This site on spermine/spermidine acetyltransferase from Bacillota sets a binder a mixed chemical problem. Aromatic and methionine side chains need covering, acidic residues need polar partners if they are to give up water, and one loop interleaves hydrophobic side chains with charges and exposed backbone. The binder is an antibody Fv. All structures and effects on binding described here are computed predictions, with no experimental measurement behind them.

Target sequence: MVRLAEVTADNWYQVAKLKFADSQKGFVALNSFSLAQAHYMPHCMPLAVYDDDTLVGFCMYGLDPEDGQYWIMRLMVDEKFQSRGYGRKAMELVLGIIRKDACGHAVYLSSEPENAWGKALYESLGFIPDGRVIDGEIVYKLEY

Starting design: VH: QVQLQESGPGLVKPSETLSLTCTVSGFPVLFYKLHWVRQAPGKGLEWLGVIYHRDKTHYNTPFTSRLTISVDTSKNQFSLKLSSVTAADTAVYYCARISRGGDTHWGQGTLVTVSS VL: EIVLTQSPDFQSVTPKEKVTITCRASQSVKKSLHWYQQKPDQSPKLLIKHASTLASGIPSRFSGSGSGTDFTLTINSLEAEDAATYYCQQSNNLQWTFGQGTKLEIK

Here is the predicted structure of the unmutated complex.
């Protein structure tokens, strides 16, 4: 069963050691960087992705203080666990968390145009490009 | 509050290296794509380059052999070095960043004159 | 490289008149076109983001429109303080590019 868990003193190192697929290297922030970001920017909510007791991935979301919108800022699945639906399950769980905020009505993310897997995943979840491109990244919006 | 401020020498001799620092506050320097832009007197805005993901860079084509952009996380700063300068490099230099919502934040600019 | 071409290069206008400035991109930038105002000895000031969204603190007499390759900045009732140079800028890719600028003067 895929579940989200807090990043803690007991698992942070294993989260930091998760490996990106070769196609993602150099385009996505290291998990260690994201954990440091979350420590200093408390609106960032880092989460470990487990399948039962097996750590398979990492994600991070938050309410951005500059625009007041929810963003999914990080999503990765370890290279060993690719193509098993973990990215989709993690996203569905994060969206469930965000939808519980009574003040929210939309969630955003951005992605490189070359990220065909991400594009396919986000569109399958109902994300639609909102017409913005910011520093080469396409902005997607999901309304609910 | 997001703020950016350029600093460095106002005068640089021809053939030497122009070196500028952008000090940022209100955000950690490593979390954003960070740009340098310049404007020669009486001319338009010219994009120089960007640094992102700690050490990934993209430079405007005329500058690829002379330009280096780098980050110093300990001081929350990023820097520009432009080697082998000539009078054509005299300009106001700006550091800048764009937010997720599309707002841009600019430094106040610093004039660098290249003269003997 | 995405080239942005502004028109006109210069315009002398009477206060309270409507001013229109255009920006054409050499390829689609979708809505990733921004407008700036710059006064002498100042940094560029963002007016319009994402083609049509008014930036924070900008008077409602400024508006923007367009998508793809053709964009317009409009000042509906020009005020004396609007004398400045105006630039369009795109962020559709990592390399920003700017229009050549449009200088507005008050008659």
């Amino acid at each position: 069963m895929v579940r989200l868990a807090e990043v803690t003193a007991d698992n942070w190192y294993q989260v930091a050691k998760l490996k990106f697929a070769d196609s993602q290297k150099g385009f996505v922030a290291l998990n260690s960087f994201s954990l440091a970001q979350a420590h200093y920017m408390p609106h960032c909510m880092p989460l470990a992705v487990y399948d039962d007791d097996t750590l398979v991935g990492f994600c991070m979301y938050g309410l951005d203080p500059e625009d007041g919108q929810y963003w999914i800022m990080r999503l990765m699945v370890d290279e060993k666990f690719q193509s098993r639906g973990y990215g989709r399950k993690a996203m569905e769980l994060v969206l469930g968390i965000i939808r519980k905020d009574a003040c929210g009505h939309a969630v955003y993310l951005s992605s490189e145009p070359e990220n065909a897997w991400g594009k396919a995943l986000y569109e399958s979840l109902g994300f639609i490009p909102d017409g913005r491109v910011i520093d080469g990244e396409i902005v997607y919006k999901l309304e609910y | 509050q997001v703020q950016l401020q350029e600093s460095g020498p106002g005068l640089v001799k021809p053939s030497e290296t122009l070196s500028l620092t952008c000090t940022v506050s209100g955000f950690p320097v490593l979390f954003y794509k960070l740009h340098w832009v310049r404007q020669a007197p009486g001319k338009g805005l010219e994009w120089l380059g960007v640094i992102y993901h700690r050490d990934k860079t993209h430079y405007n084509t005329p500058f690829t052999s002379r330009l280096t952009i780098s980050v110093d996380t300990s001081k929350n700063q990023f820097s520009l070095k432009l080697s082998s300068v000539t009078a054509a490099d005299t300009a106001v230099y700006y550091c800048a960043r764009i937010s997720r919502g599309g707002d841009t934040h600019w430094g106040q600019g610093t004039l660098v004159t290249v003269s003997s | 490289e995405i080239v942005l071409t502004q028109s006109p290069d210069f315009q002398s206008v009477t206060p309270k008149e409507k001013v229109t400035i255009t920006c054409r991109a050499s390829q689609s930038v979708k809505k990733s076109l921004h407008w700036y105002q710059q006064k002498p000895d100042q940094s560029p000031k963002l007016l319009i983001k994402h083609a049509s969204t008014l930036a924070s603190g900008i008077p409602s007499r400024f508006s923007g429109s367009g998508s793809g390759t053709d964009f317009t900045l409009t000042i509906n009732s020009l005020e004396a303080e609007d004398a400045a140079t105006y630039y369009c800028q795109q962020s559709n890719n990592l390399q920003w590019t700017f229009g050549q600028g449009t200088k507005l003067e008050i008659k």

Numbering runs sequentially along each chain and follows no antibody scheme. Binder residues are marked heavy or light, and unmarked residues belong to the target.

In the starting design, which is the first baseline, heavy F31 rests against F33, Q37 and M41. Heavy K33, heavy R97 and heavy R100 form salt bridges with E137, E66 and D64, respectively. Heavy I98 lies against I134, while heavy H35 and light W96 hydrogen-bond to D135.

With heavy R54E, predicted affinity is higher. The arginine in CDR-H2 has no lasting contact with the target, whereas the glutamate lies against L30 and hydrogen-bonds to its backbone. Neighbouring heavy H53 also settles onto A29 and F33, although heavy K33 loses its bond to the D135 backbone. A carboxylate can accept a hydrogen bond from a backbone amide, which arginine cannot, and this probably anchors the loop. The edit enters the baseline.

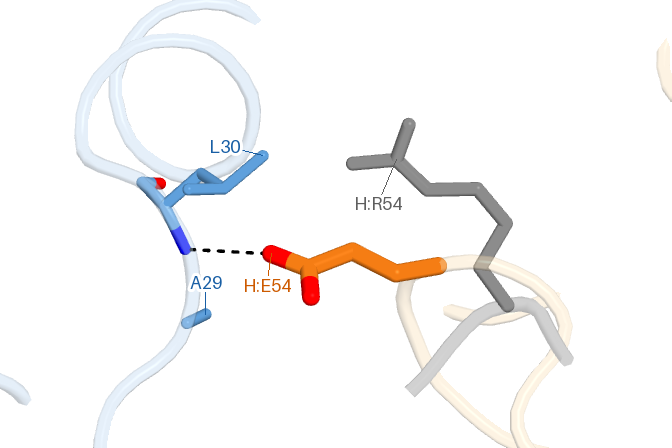
Heavy R54E beside A29 and L30, with the old side chain in gray, the new one in orange and target residues in blue. Throughout, dashed lines are the polar contacts of just the one model drawn; some don't hold up in repeat predictions, and the text doesn't count them.

Heavy S99R + light S91G is predicted to be beneficial. In CDR-H3, a serine that only grazes E66 and I134 becomes an arginine that lies along E66 and forms a salt bridge with D67. In CDR-L3, the glycine keeps the backbone bond to D135 but drops those to V133 and G136, and heavy R100 loses D64. Added positive charge beside an acidic loop is a plausible source of the gain, though the edits are not tested separately. Both are carried forward.

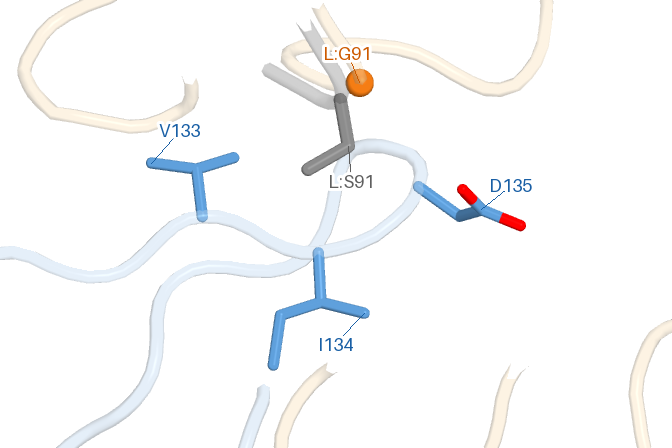
Light S91G with target V133, I134 and D135.

The variant light H50D + light G91R ranks lower than the baseline. The CDR-L2 histidine touches R132 and I134, while the aspartate retains only R132 and forms no salt bridge despite the opposite charge. The arginine adds a backbone bond to G136 but finds no acidic partner, and heavy P28 leaves M41. Placing charges at the interface without pairing them may cost more than the added bond returns.

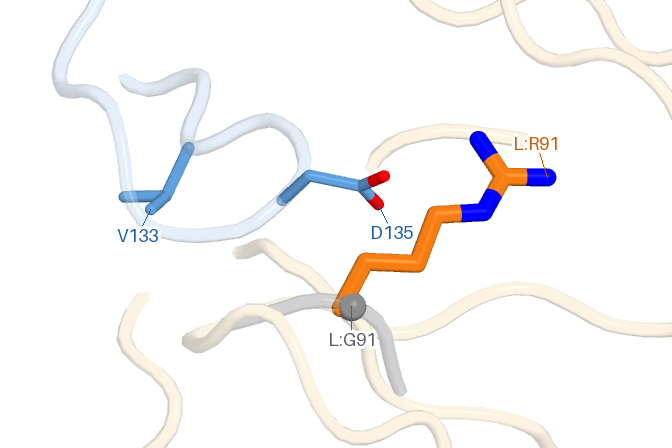
Light G91R with target V133 and D135.

Heavy K33Y + heavy I98W is predicted to be severely damaging. The variant cannot be placed reliably on the target, so only the original contacts offer clues. The CDR-H1 lysine pairs with E137, and the isoleucine fits against I134 and D135. Tyrosine cannot replace that salt bridge, and two large rings may crowd the same target loop.

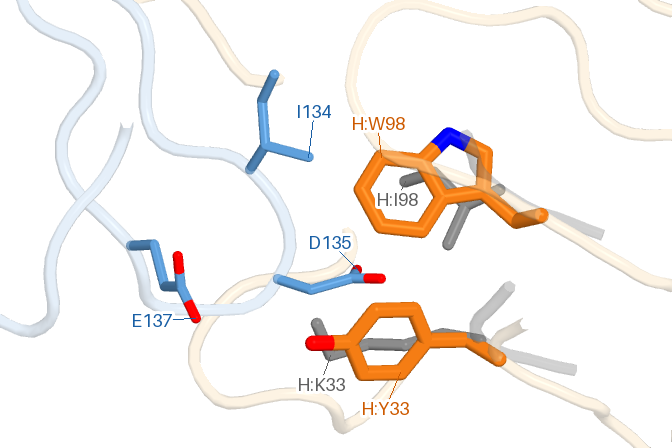
Heavy K33Y + heavy I98W near target I134, D135 and E137.

Light S32W + light H50Q gives a far poorer predicted binder, with no dependable model of the complex. In the baseline, the small CDR-L1 serine sits close enough to bond to the V133 backbone, and the histidine covers R132 and I134. Tryptophan may be too bulky for so close an approach, but loss of the histidine ring could also contribute.

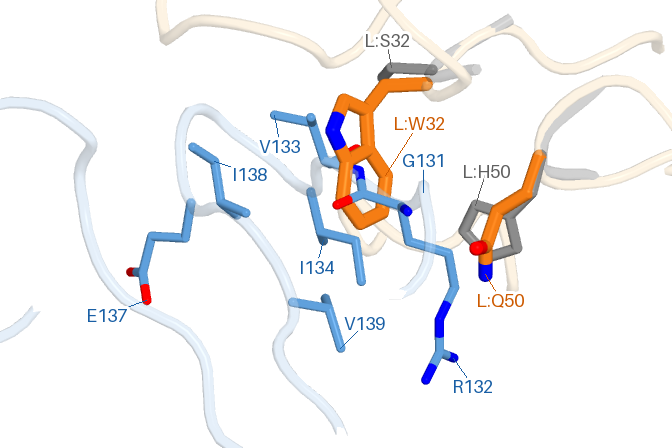
Light S32W + light H50Q, laid onto the baseline pose, near target G131, R132, V133 and I134.

For heavy F31N + heavy G101F, predicted affinity is much lower, and the binding arrangement is uncertain. The original phenylalanine covers F33, Q37 and M41, a largely nonpolar surface that a short amide would be expected to suit poorly. The CDR-H3 glycine bonds to R132 through its backbone, and adding a ring there could disturb that geometry.

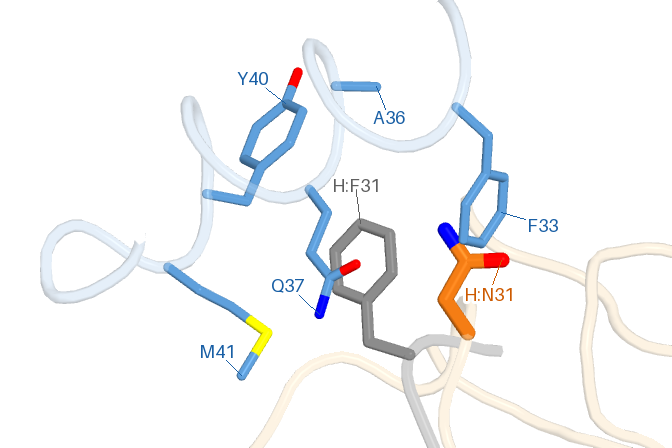
Heavy F31N, overlaid on the baseline pose, with target F33, Q37, Y40 and M41.

Heavy F31R + heavy E54D is predicted to be strongly deleterious. No trustworthy pose emerges here either. Arginine substitutes a flexible, charged group for the ring facing the target helix. Aspartate preserves the charge of heavy E54, which by now touches F33 as well as L30, but it is one methylene shorter and may fail to reach the L30 backbone.

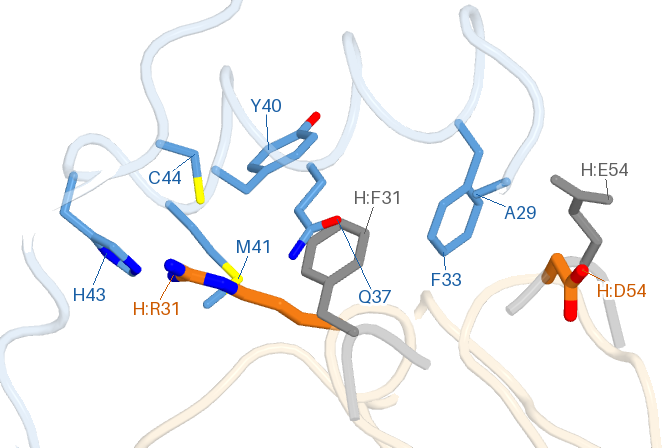
Heavy F31R + heavy E54D, overlaid on the baseline pose, with target A29, F33, Q37 and M41.

Heavy F31V + light G91Y ranks far lower. Valine still meets F33 and Q37 but falls short of M41, and heavy Y32 loses both its contact with M41 and its hydrogen bond to E66. The new tyrosine adds packing against I134, and heavy R100 regains D64, without making up the deficit. This suggests that heavy position 31 needs reach as well as hydrophobicity, although bulk at light position 91 may share the blame.

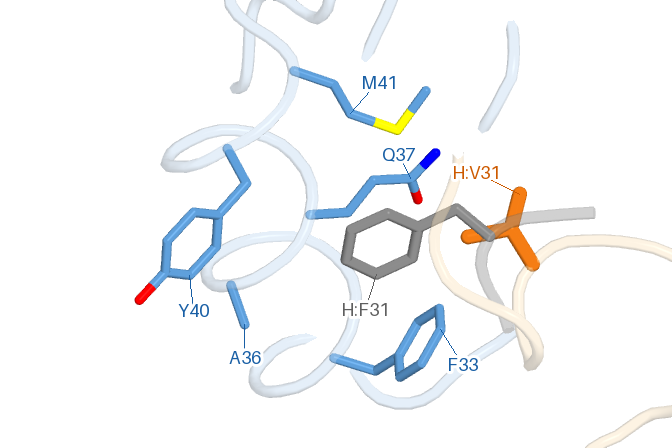
Heavy F31V facing target F33, A36, Q37, Y40 and M41.

Heavy P28I + heavy H53M is predicted to be advantageous. In CDR-H1, the proline's contact with M41 gives way to an isoleucine contact with Y40. In CDR-H2, methionine lies on A29 and F33 just as histidine does, but offers a less polar, more pliable surface. Either edit could improve the hydrophobic fit around this helix, and both join the baseline.

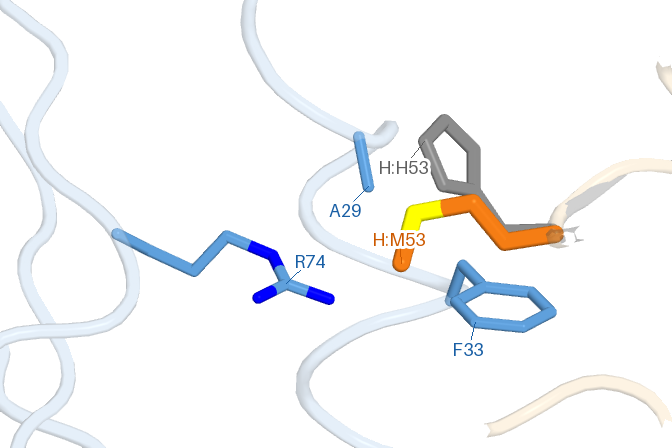
Heavy H53M with target A29, F33 and R74.

Against this new baseline, heavy I98M + light S32A is a poorer predicted binder. Methionine holds I134 but loses D135, and alanine stays against V133 without the hydroxyl that bonds to its backbone. Heavy Y32 also loses its bond to E66, and heavy R99 its salt bridge with D64. The branched isoleucine may help hold CDR-H3 in shape, though its effect cannot be separated from the serine's.

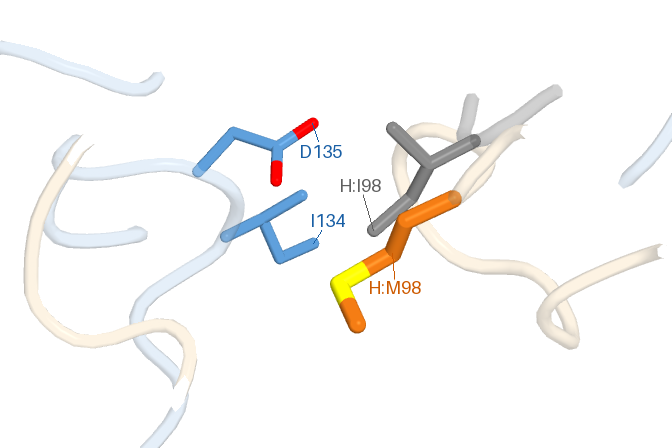
Heavy I98M beside target I134 and D135.

Predicted affinity is far lower with heavy E54I + heavy I98R. The new isoleucine keeps F33 but gives up L30 and the backbone hydrogen bond, while adjacent heavy M53 comes away from F33. The arginine gains a salt bridge with D135 at the expense of packing against I134. Since D135 already has hydrogen-bond partners, another polar partner probably offers little in exchange for these losses.

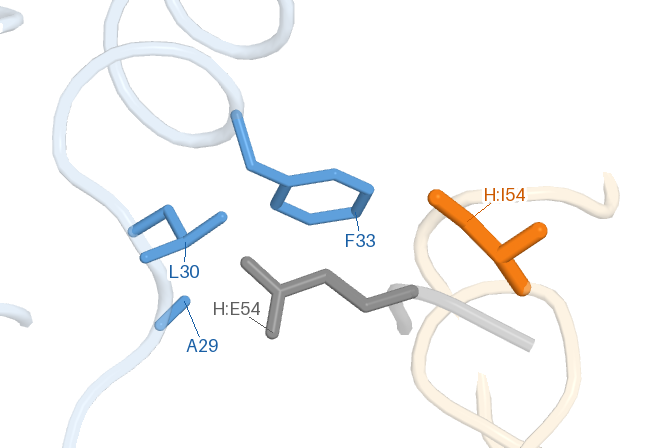
Heavy E54I with target A29, L30 and F33.

Heavy M53Y + light N93G is predicted to be neutral. Tyrosine covers A29 and F33 as methionine does, so a ring appears to serve about as well as a flexible chain. Light position 93 only skims D135 and G136 with either residue, leaving little contact to lose. The baseline is unchanged.

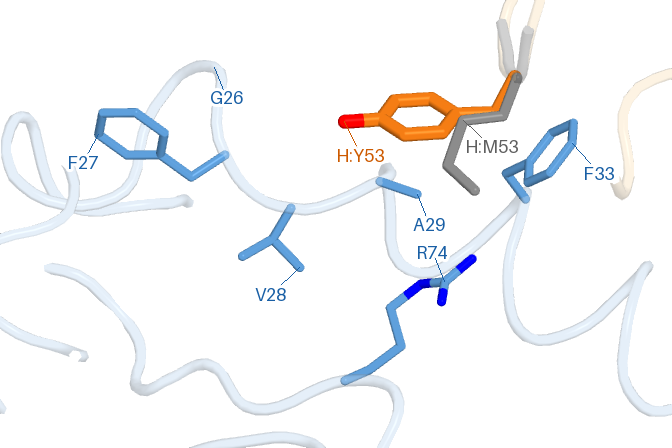
Heavy M53Y among target G26, F27, V28, A29, F33 and R74.

The pair heavy R97K + heavy I98N is predicted to be highly damaging. Lysine preserves the salt bridge with E66, and asparagine gains a hydrogen bond to D135 but abandons I134. Further along CDR-H3, heavy R99 loses D67 and heavy R100 loses M73. As with arginine at heavy position 98, a polar contact seems a poor trade for hydrophobic packing, and the neighbouring losses suggest that the loop shifts.

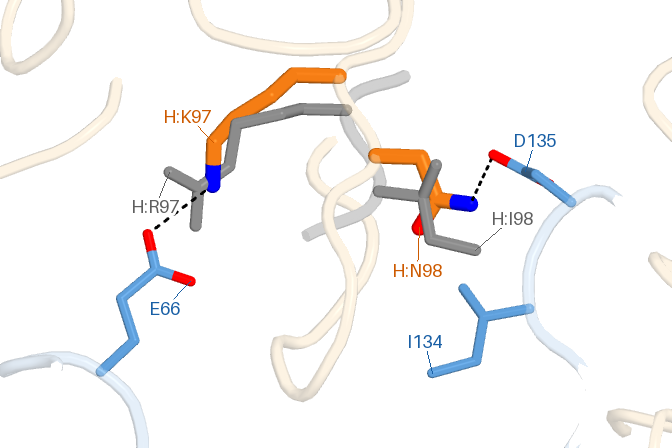
Heavy R97K + heavy I98N with target E66, I134 and D135.

Heavy I98K + light H50I ranks lower. Lysine still lies against I134 and D135, and the new isoleucine touches R132, the histidine's only partner in this baseline. The contacts therefore do not explain the decline, although partly burying an unpaired lysine charge is one possible cost.

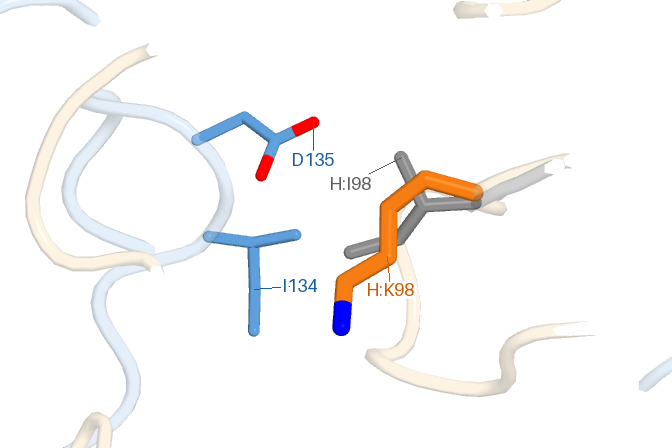
Heavy I98K next to target I134 and D135.

Heavy K56T + light L94F is predicted to be deleterious. The CDR-H2 lysine only brushes G26, and threonine makes no persistent contact. Phenylalanine meets D135 as leucine does, while light S32 loses its packing against V133. The larger ring may nudge the light chain, but such small changes leave the cause unclear.

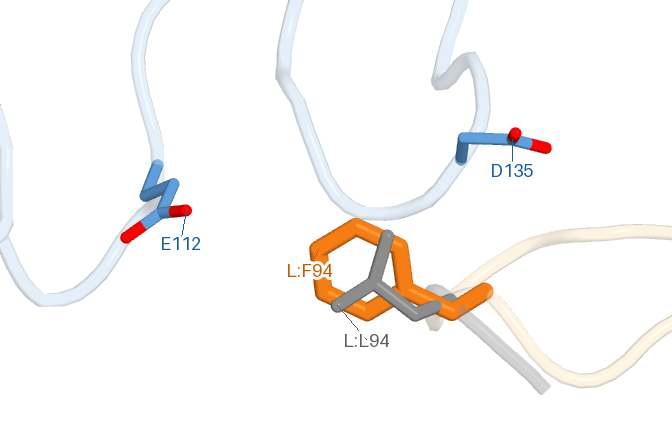
Light L94F with target E112 and D135.

Light S32V + light N92F is predicted to be tolerated, ranking about level with the baseline. Valine stays against V133 without the hydrogen bond, and phenylalanine loses the backbone bond to G136 while scarcely reaching V133. Elsewhere, heavy K33 regains the D135 backbone and heavy R100 takes over D64 from heavy R99, which may offset the losses. The serine's hydrogen bond thus appears dispensable in this setting. Neither edit is kept.

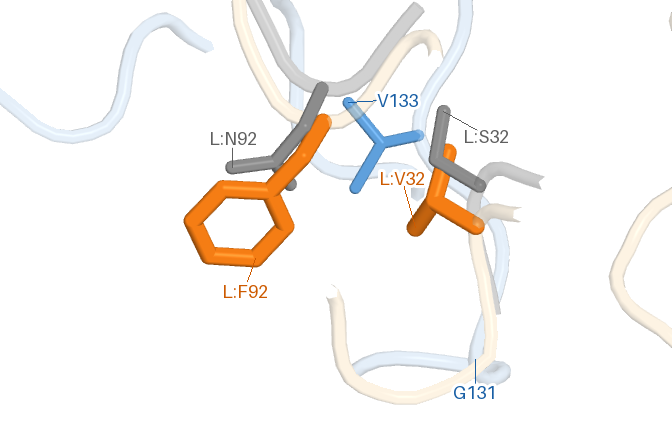
Light S32V + light N92F near target G131 and V133.

The best design carries heavy P28I + heavy H53M + heavy R54E + heavy S99R + light S91G. It is a far better predicted binder than the start, and its interface is modelled with confidence.

Final design: VH: QVQLQESGPGLVKPSETLSLTCTVSGFIVLFYKLHWVRQAPGKGLEWLGVIYMEDKTHYNTPFTSRLTISVDTSKNQFSLKLSSVTAADTAVYYCARIRRGGDTHWGQGTLVTVSS VL: EIVLTQSPDFQSVTPKEKVTITCRASQSVKKSLHWYQQKPDQSPKLLIKHASTLASGIPSRFSGSGSGTDFTLTINSLEAEDAATYYCQQGNNLQWTFGQGTKLEIK

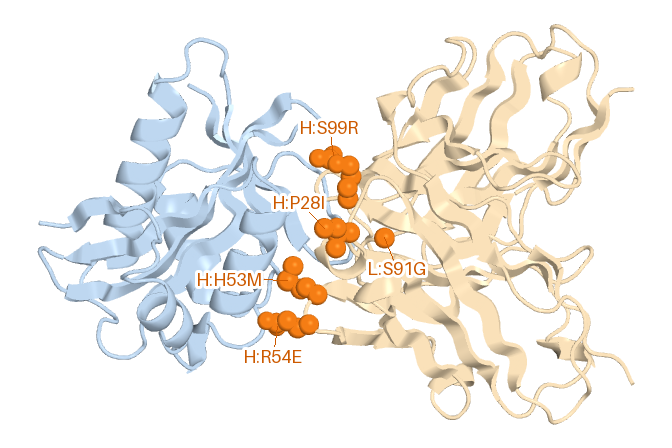
The final complex, with the target in pale blue, the binder in pale orange and side chains that differ from the start as orange spheres.

Around the target helix, the predictions favor broad hydrophobic cover: phenylalanine at heavy 31 spanning F33 to M41, isoleucine at heavy 28 against Y40, and methionine or tyrosine at heavy 53 over A29 and F33. Beside these, they favor a glutamate at heavy 54 that reaches the L30 backbone. That is the only edit tested alone, so the other preferences are inferred from pairs. Opposite the acidic residues, the preferred design supplies positive charge, with arginines at heavy 97 and 99 facing the loop from D64 to D67 and lysine at heavy 33 facing E137.

Along the loop from R132 to G136, the predictions favor a close fit: isoleucine at heavy 98, small residues at light 32 and 91, and histidine at light 50, with heavy H35 and light W96 retained as partners for D135. They argue against replacing heavy F31 or heavy I98, shortening heavy E54 or removing its carboxylate, and putting large side chains at light 32, light 91 or heavy 101. In these models, a new salt bridge or hydrogen bond to D135 does not rescue a variant that gives up packing against I134.